Target, tRNA/rRNA methyltransferase SpoU type domain-containing protein: MPHLYEEGDLPGLLADRPDPLILILDCIQDPHNLGACLRTADAAGCACVIMPKDKSCQVTETVVRVSCGGAHSVPLVRVTNLARAMERLKELGVWIVGTADETTQSLYDIDLKGPIAIVVGAEGEGMRRLTGELCDFQARIPMASSGRVPCLNVSVATGVSLFEAVRQRKAAKK

Starting minibinder: DEMTRAELERYVHDHPEIVELVARMAELAERAGDDAADRERRRAFREYRRLMKPVRFRDGDTHRRFDRLVFSGGFIAFLAQ

This is the structural model for those sequences.
């Protein structure tokens, strides 16, 4: 079973990374989605993944298997108070971008380089209200205008968001 | 890129409270561990970030360099130049 980190570990996890990319999962309860998000976070080079202990999936054998090794390689930080953890990130110089369908700002139009945490919430319902209020900025993934489906699967939204950040970071390097 | 730097400098000039907040946060950090000072520093920090939000998510290296100076404690030294 992978090692699970706590809020107090955040400064140490970020100390050697000048421009960390961080994933925050708010209310993700499906182990297949959690495993896929961990796999994706590892592939994107995330410094860590943060999730609340309550209203969240436990790290089961299914999560570990679906993550394809990501559950062991990307630090998973489980916190008792997500709001406090988000404030701690801000104090460490991290800017927090929430994904939300009701905003008009496209994720593709904002600068995702530097110390950034991206918040992804439950399908349909999104982030909890307080989580959304603590984000420095909210952005959407623009969908086709004719779409019949109301939202993306949470692991897909994670992939699009994290890899837009990866794309921007790679473009900045040449 | 030069436009981004000039825009940041103009924005900071037009919002003198940014410099005041950074200075206040540095002063309050000398009293770390005192509950009232810590609460005031967190309030000042939240206001600093609110004021910097319109320029932080713009493309460009200058926003990140400015931010790093504030968080590394180098902002005051930068202003003294």
């Amino acid at each position: 079973m992978p090692h699970l980190y706590e809020e107090g570990d955040l400064p140490g996890l970020l100390a050697d990374r000048p421009d960390p990319l961080i994933l925050i999962l708010d209310c993700i309860q499906d182990p297949h989605n959690l495993g896929a998000c961990l796999r994706t976070a590892d592939a994107a080079g995330c410094a860590c993944v943060i999730m609340p202990k309550d209203k969240s999936c436990q790290v089961t054998e299914t999560v570990v298997r679906v993550s394809c090794g990501g559950a062991h390689s990307v630090p998973l930080v489980r916190v008792t108070n997500l709001a406090r953890a988000m404030e701690r990130l801000k104090e460490l110089g991290v800017w927090i971008v929430g994904t939300a369908d009701e905003t008009t700002q496209s994720l593709y139009d904002i600068d995702l380089k530097g110390p950034i945490a991206i918040v992804v919430g439950a399908e349909g319902e999104g982030m909890r209200r307080l989580t959304g209020e603590l984000c420095d900025f909210q952005a959407r993934i623009p969908m086709a205008s004719s779409g019949r489906v109301p939202c993306l699967n949470v692991s897909v939204a994670t992939g699009v968001s994290l890899f837009e950040a990866v794309r921007q970071r790679k473009a900045a390097k040449k | 890129d030069e436009m981004t730097r000039a825009e940041l400098e103009r924005y900071v000039h037009d919002h003198p409270e940014i410099v005041e907040l950074v200075a206040r946060m540095a002063e309050l950090a000398e009293r770390a561990g005192d509950d009232a000072a810590d609460r005031e520093r967190r309030r000042a920090f939240r206001e600093y970030r609110r004021l910097m939000k319109p320029v932080r998510f713009r493309d460009g290296d200058t926003h990140r360099r400015f931010d790093r100076l504030v968080f590394s404690g180098g902002f005051i030294a930068f202003l003294a130049q």

All structures and binding effects were computed rather than measured, and may be mistaken.

## Variant 1: R42F/K53T/F57L

On binder helix 3, Arg42 lay against target Glu91, Lys53 against Trp95 and Asp136, and Phe57 against Phe137. The swaps were annotated as affinity-reducing in the prediction, so the starting design stayed. No reliable pose emerged, and no single swap could be blamed.

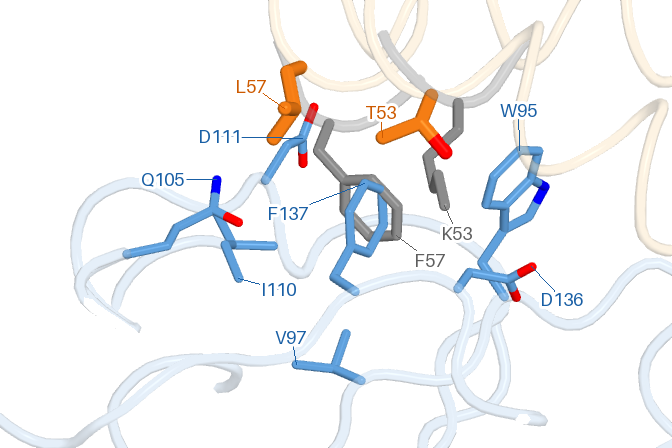
F57L and K53T near target Trp95, Asp136 and Phe137, with old side chains gray, new ones orange and target residues blue. Only one of the repeated predictions is pictured each time, with dashes for its possible hydrogen bonds; the text counts only contacts that most of the models share.

## Variant 2: R46Q/R64V

Binder Arg46 grazed target Glu87, while Arg64, on helix 4, salt-bridged target Asp111 and rested against Lys113 and Gly114. As a result of the swaps, predicted affinity decreased sharply. The binder's placement became uncertain. Valine cannot form the salt bridge, which may have contributed.

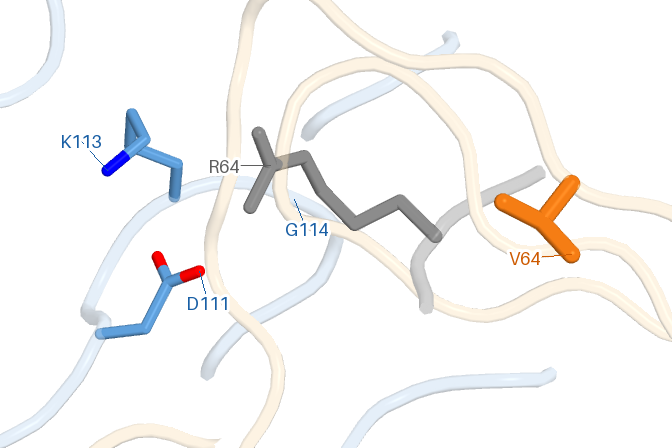
R64V overlaid on the earlier pose, near target Asp111, Lys113 and Gly114.

## Variant 3: R46F

Binder Arg46, on helix 3, only brushed target Glu87. With R46F in place, modelled binding was far weaker than for the starting design. No dependable pose was found, and so slight an original contact did not explain the loss.

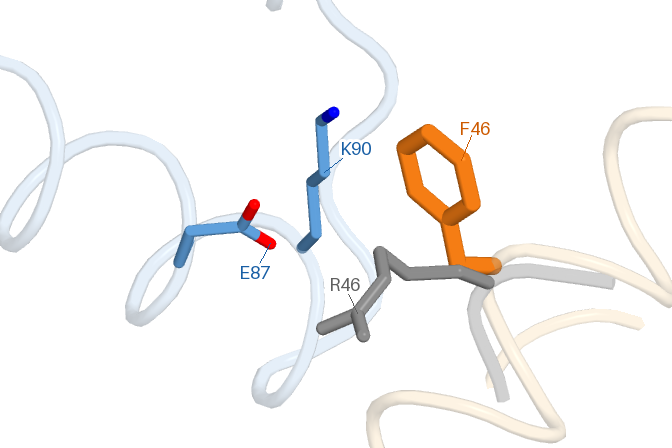
R46F overlaid on the earlier pose, near target Glu87 and Lys90.

## Variant 4: R58A

Binder Arg58, on helix 3, had no lasting contact with the target. Once R58A was introduced, the predicted interaction strengthened, making this the best design so far. Alanine made no regular contact either, so the benefit was presumably indirect, perhaps through its preference for helices.

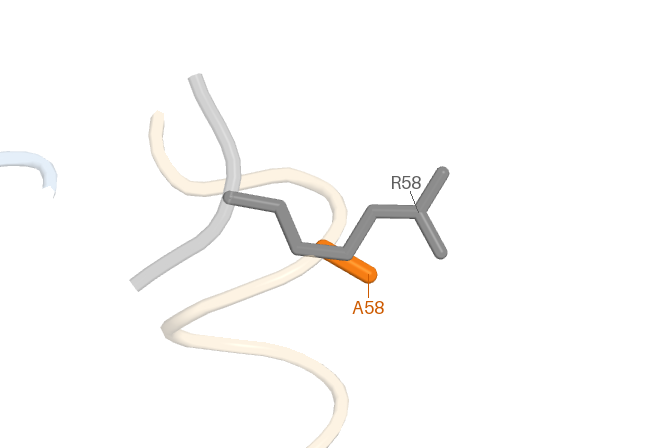
R58A, with no target residue near enough to draw.

## Variant 5: R49I/M52S/R56K

All three original helix 3 residues touched target Trp95. Arg49 also engaged target Lys90, Val94 and Asp136, and Arg56 reached Asp111, Lys113 and Phe137. The takeaway was that predicted binding deteriorated greatly. The pose was unresolved, possibly because shorter side chains gave up polar bonds and coverage of Trp95.

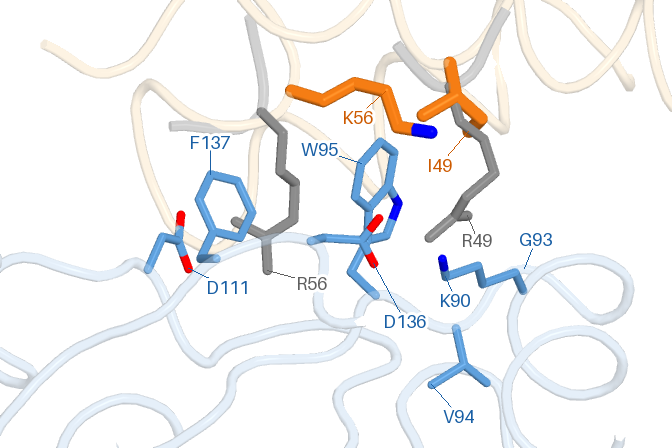
R56K and R49I overlaid on the earlier pose, near target Trp95, Asp111 and Asp136.

## Variant 6: M25L/P54D

Neither Met25, on binder helix 2, nor Pro54, on helix 3, consistently touched the target. In the model, this variant seemed to bind far less strongly than the best design so far. It could not be placed reliably, and the contacts offered no explanation.

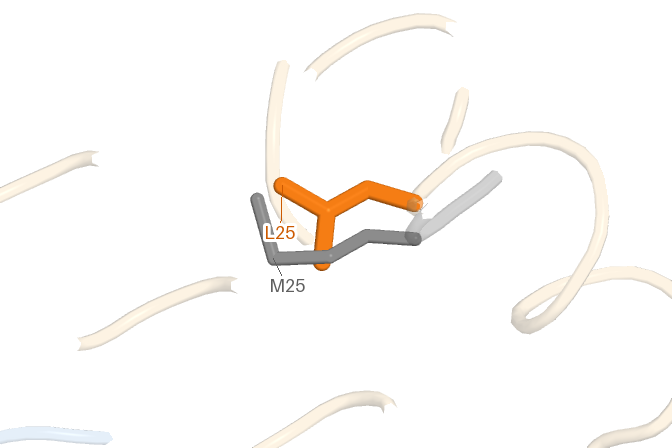
M25L overlaid on the earlier pose, with no target residue nearby.

## Variant 7: P54D/R56W/F57N

Binder Pro54 had no regular partner, and Phe57 leaned on target Phe137. Arg56 lay against target Trp95, Asp111 and Phe137 and hydrogen-bonded to the Asp111 and Lys113 backbones. The computed annotation was affinity-enhancing, and all three swaps were carried forward.

Trp56 kept the packing against Trp95 and Phe137 and the Asp111 backbone bond, Asn57 also bonded to that backbone, and Asp54 stayed unengaged. Binder Asp67 gained packing against Trp95 as His63 lost it, and Arg64 lost a bond to the target's Lys113 backbone. A broad indole ring plausibly suited this aromatic patch, though R56W was never tested alone.

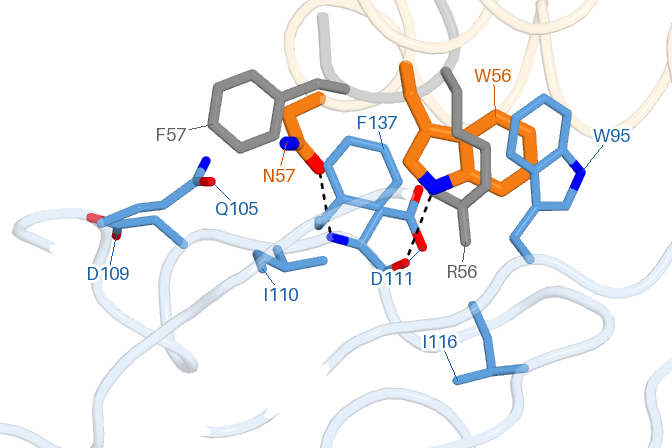
R56W and F57N near target Trp95, Asp111 and Phe137.

## Variant 8: R49L/R64K/F71L

Binder Arg49 and Arg64 salt-bridged target Asp136 and Asp111 respectively, and Phe71, on helix 4, covered target Leu92 and Gly93. As a result of the swaps, expected affinity fell steeply. No trustworthy pose remained. Lysine kept the charge at position 64, but leucine removed it at 49, a possible cause.

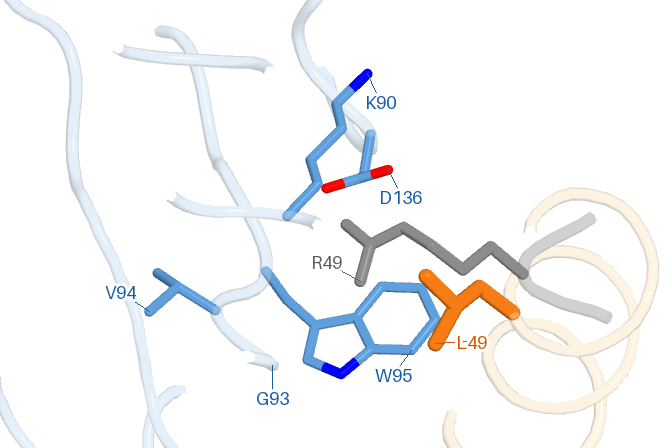
R49L overlaid on the earlier pose, near target Val94, Trp95 and Asp136.

## Variant 9: R49Y/F71Y/I76S

Binder Arg49 bonded to target Asp136 and the Val94 backbone, Phe71 met target Leu92 and Gly93, and Ile76, on helix 5, skimmed Leu92. With these swaps in place, predicted binding was far weaker than for the best design so far. The complex was poorly defined. Tyrosine probably could not replace arginine's charged interactions, although the other swaps may have mattered.

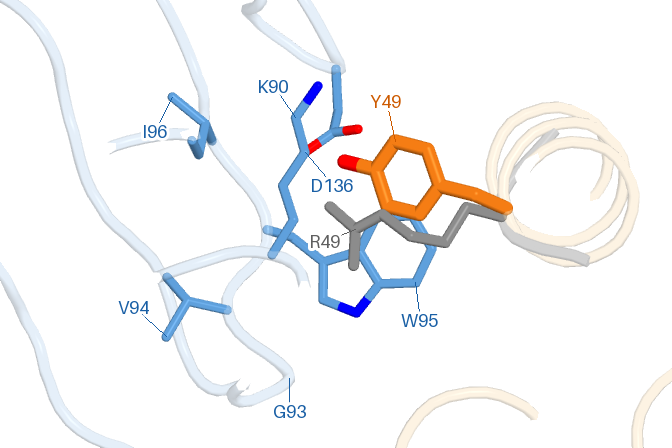
R49Y overlaid on the earlier pose, near target Lys90, Trp95 and Asp136.

## Variant 10: M25L/G60R/F71N

Binder Met25 had no stable target contact. On helix 4, Gly60 grazed target Asp111, and Phe71 sat against Leu92 and Gly93. Once the swaps were introduced, the modelled interaction strengthened, and all three were kept.

Leu25 remained unengaged, Arg60 only brushed Asp111, and Asn71 skimmed target Gly93 and Pro115. The gain may have arisen elsewhere: binder Arg49 added a hydrogen bond to the target's Lys90 backbone, and binder Asp61 a salt bridge to Lys113.

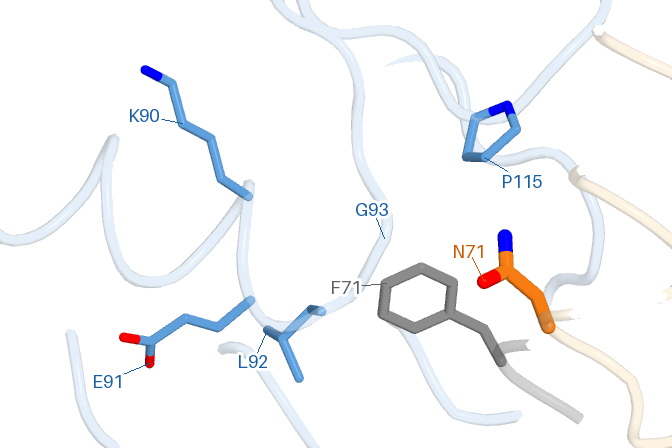
F71N near target Leu92, Gly93 and Pro115.

## Variant 11: K53I/W56Y

Binder Lys53 rested on target Asp136 and Phe137, while Trp56 covered Trp95 and Phe137 and bonded to the Asp111 backbone. The takeaway was that computed binding deteriorated.

Ile53 added contact with Trp95, but Tyr56 traded its Trp95 packing for Asp111. Binder Arg60 gained a bond to the target's Asp109 backbone, while binder Asn57 lost its hydrogen bond and Asp61 its salt bridge. The smaller ring may have covered the aromatic patch less well, or the lysine's charge may have been missed beside Asp136.

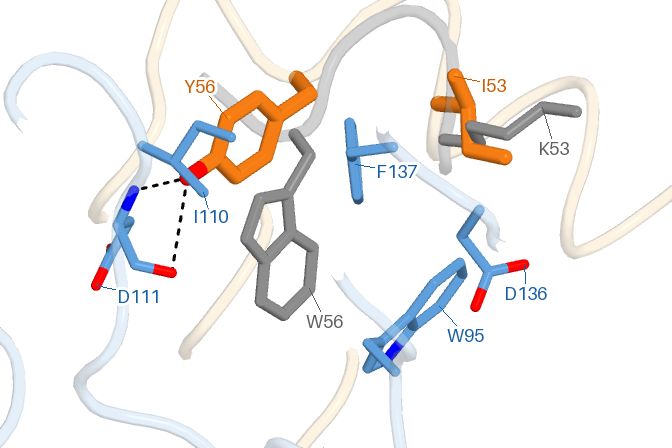
W56Y and K53I near target Trp95, Asp111, Asp136 and Phe137.

## Variant 12: R49V/M52T/N57F

Binder Arg49 bonded to target Lys90, Val94 and Asp136, Met52 touched Trp95, and Asn57 bonded to the Asp111 backbone. The variant seemed, by prediction, to bind much less strongly than the best design so far. Its pose was uncertain. Lost polar bonds could have contributed, as could putting β-branched valine and threonine into a helix.

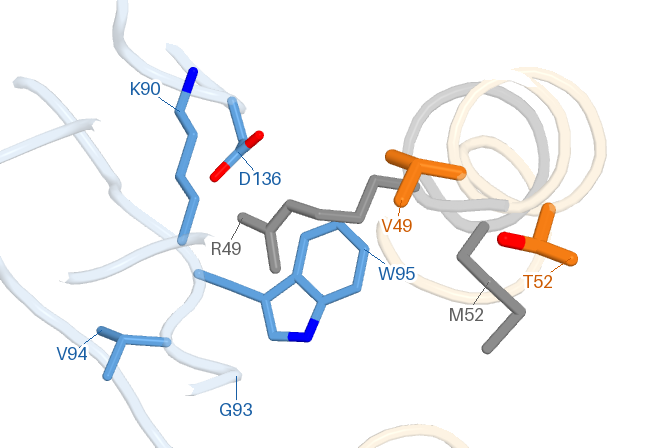
R49V and M52T overlaid on the earlier pose, near target Lys90, Trp95 and Asp136.

## Variant 13: F45L/R49G/K53E

On binder helix 3, Phe45 lay against target Lys90 and Glu91, while Arg49 and Lys53 both met target Asp136. The predicted annotation was strongly affinity-reducing. No clear pose formed. Removing two positive charges and adding a negative one beside Asp136 likely turned attraction into repulsion.

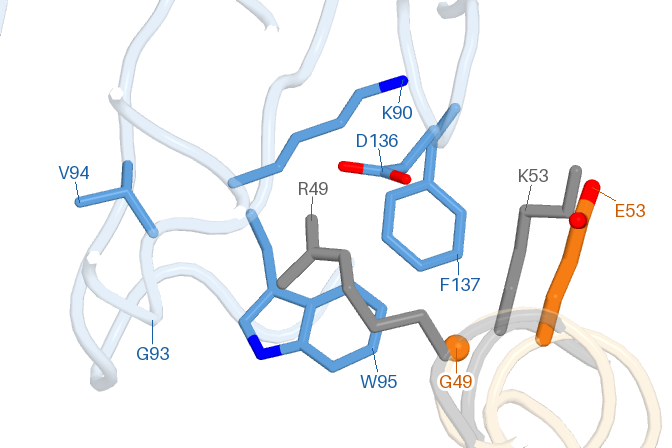
R49G and K53E overlaid on the earlier pose, near target Trp95, Asp136 and Phe137.

## Variant 14: M52L/N57T/R68Y

Binder Met52 touched target Trp95, Asn57 bonded to the Asp111 backbone, and Arg68, on helix 4, salt-bridged target Asp19. As a result of the swaps, modelled affinity decreased greatly.

Leu52 still touched Trp95, but Thr57 disengaged and Tyr68 lay against target Pro18 instead of pairing with Asp19. Binder Arg49 and Trp56 each lost a bond to the target backbone, and Asp61 its salt bridge. These polar losses apparently outweighed new bonds from binder Lys53 and Arg60 to the target backbone.

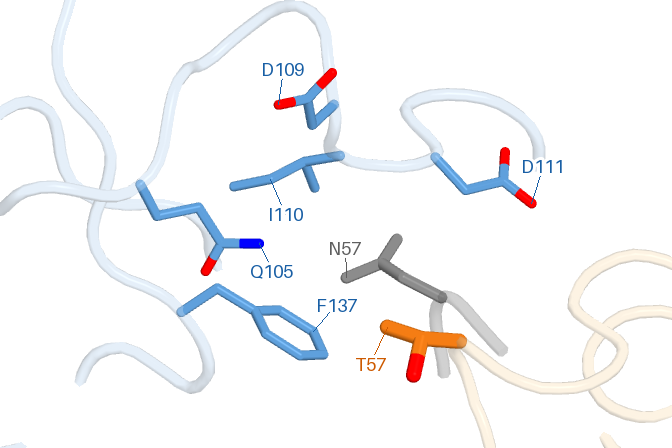
N57T near target Asp109, Asp111 and Phe137.

## Variant 15: Y11F/T62L

Neither Tyr11, on binder helix 1, nor Thr62, on helix 4, had a lasting target contact. With the swaps in place, predicted binding was stronger than for the best design so far, and both were kept.

Neither new residue engaged the target. However, binder Trp56 gained packing against target Ile110 and Ile116, and Arg60 against Asp111. Binder Trp56 and Asn57 lost their Asp111 backbone bonds, and Asp61 its salt bridge. The more hydrophobic residues may have adjusted the binder's fold, seating Trp56 more snugly.

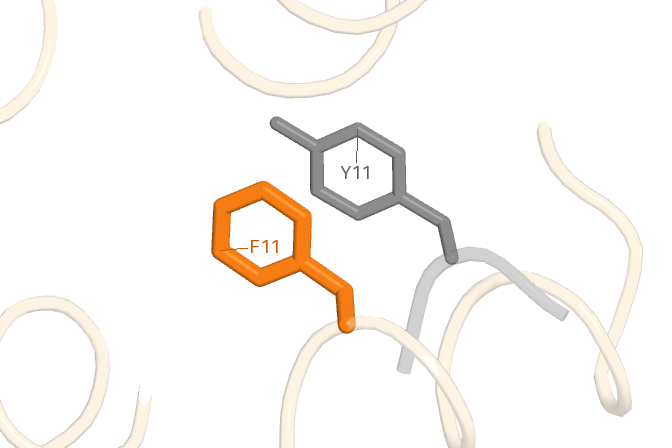
Y11F, with no target residue near enough to draw.

## Variant 16: R49G

Binder Arg49 lay along target Lys90 and Trp95, hydrogen-bonded to the Val94 backbone and salt-bridged Asp136. In the model, the variant seemed to bind far less strongly than the best design so far. It had no reliable pose. This lone swap suggested that Arg49 was an anchor, though glycine may also have loosened the helix.

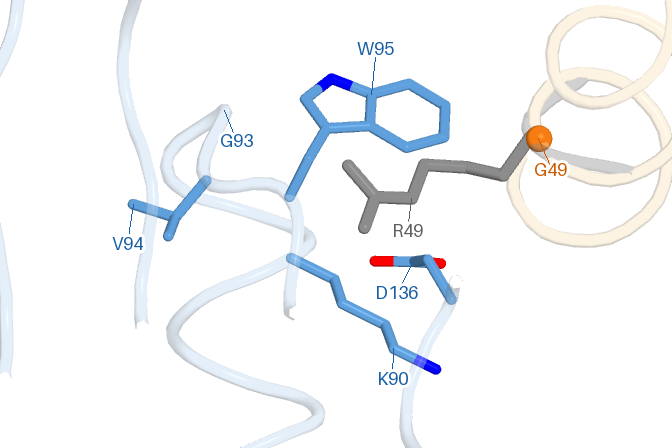
R49G overlaid on the earlier pose, near target Lys90, Val94, Trp95 and Asp136.

## The resulting design

The overall best was variant 15, carrying Y11F/M25L/P54D/R56W/F57N/R58A/G60R/T62L/F71N. It was predicted to bind far better than the start, with a confidently modelled interface.

Final sequence: DEMTRAELERFVHDHPEIVELVARLAELAERAGDDAADRERRRAFREYRRLMKDVWNADRDLHRRFDRLVNSGGFIAFLAQ

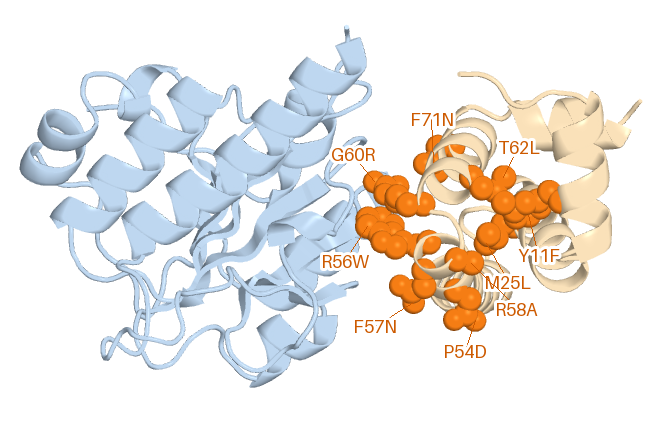
The whole final complex, with the target pale blue, the binder pale orange and side chains that differ from the start as orange spheres.

## What the target wanted

The predictions favored surrounding target Trp95 from helices 3 and 4, using binder Arg49, Met52, Trp56, His63 and a hydrogen-bonding Asp67. Position 49 called for arginine, which combined packing, a backbone hydrogen bond and a salt bridge to target Asp136. Position 56 suited a large aromatic that also reached target Ile110, Ile116 and Phe137. Alongside, binder Phe45 laid a ring against target Lys90 and Glu91, and the long Lys53 side chain met Asp136 and Phe137.

On helix 4, the models favored arginines facing the target's acidic loop residues: Arg60 and Arg64 at Asp111, and Arg68 at Asp19. They disfavored every variant that replaced binder Arg49, Met52, Lys53, Arg64 or Arg68, although among these only Arg49 was changed alone. Positions with little or no contact mattered too, as the predictions favored keeping binder Arg46 and accepting R58A and Y11F/T62L.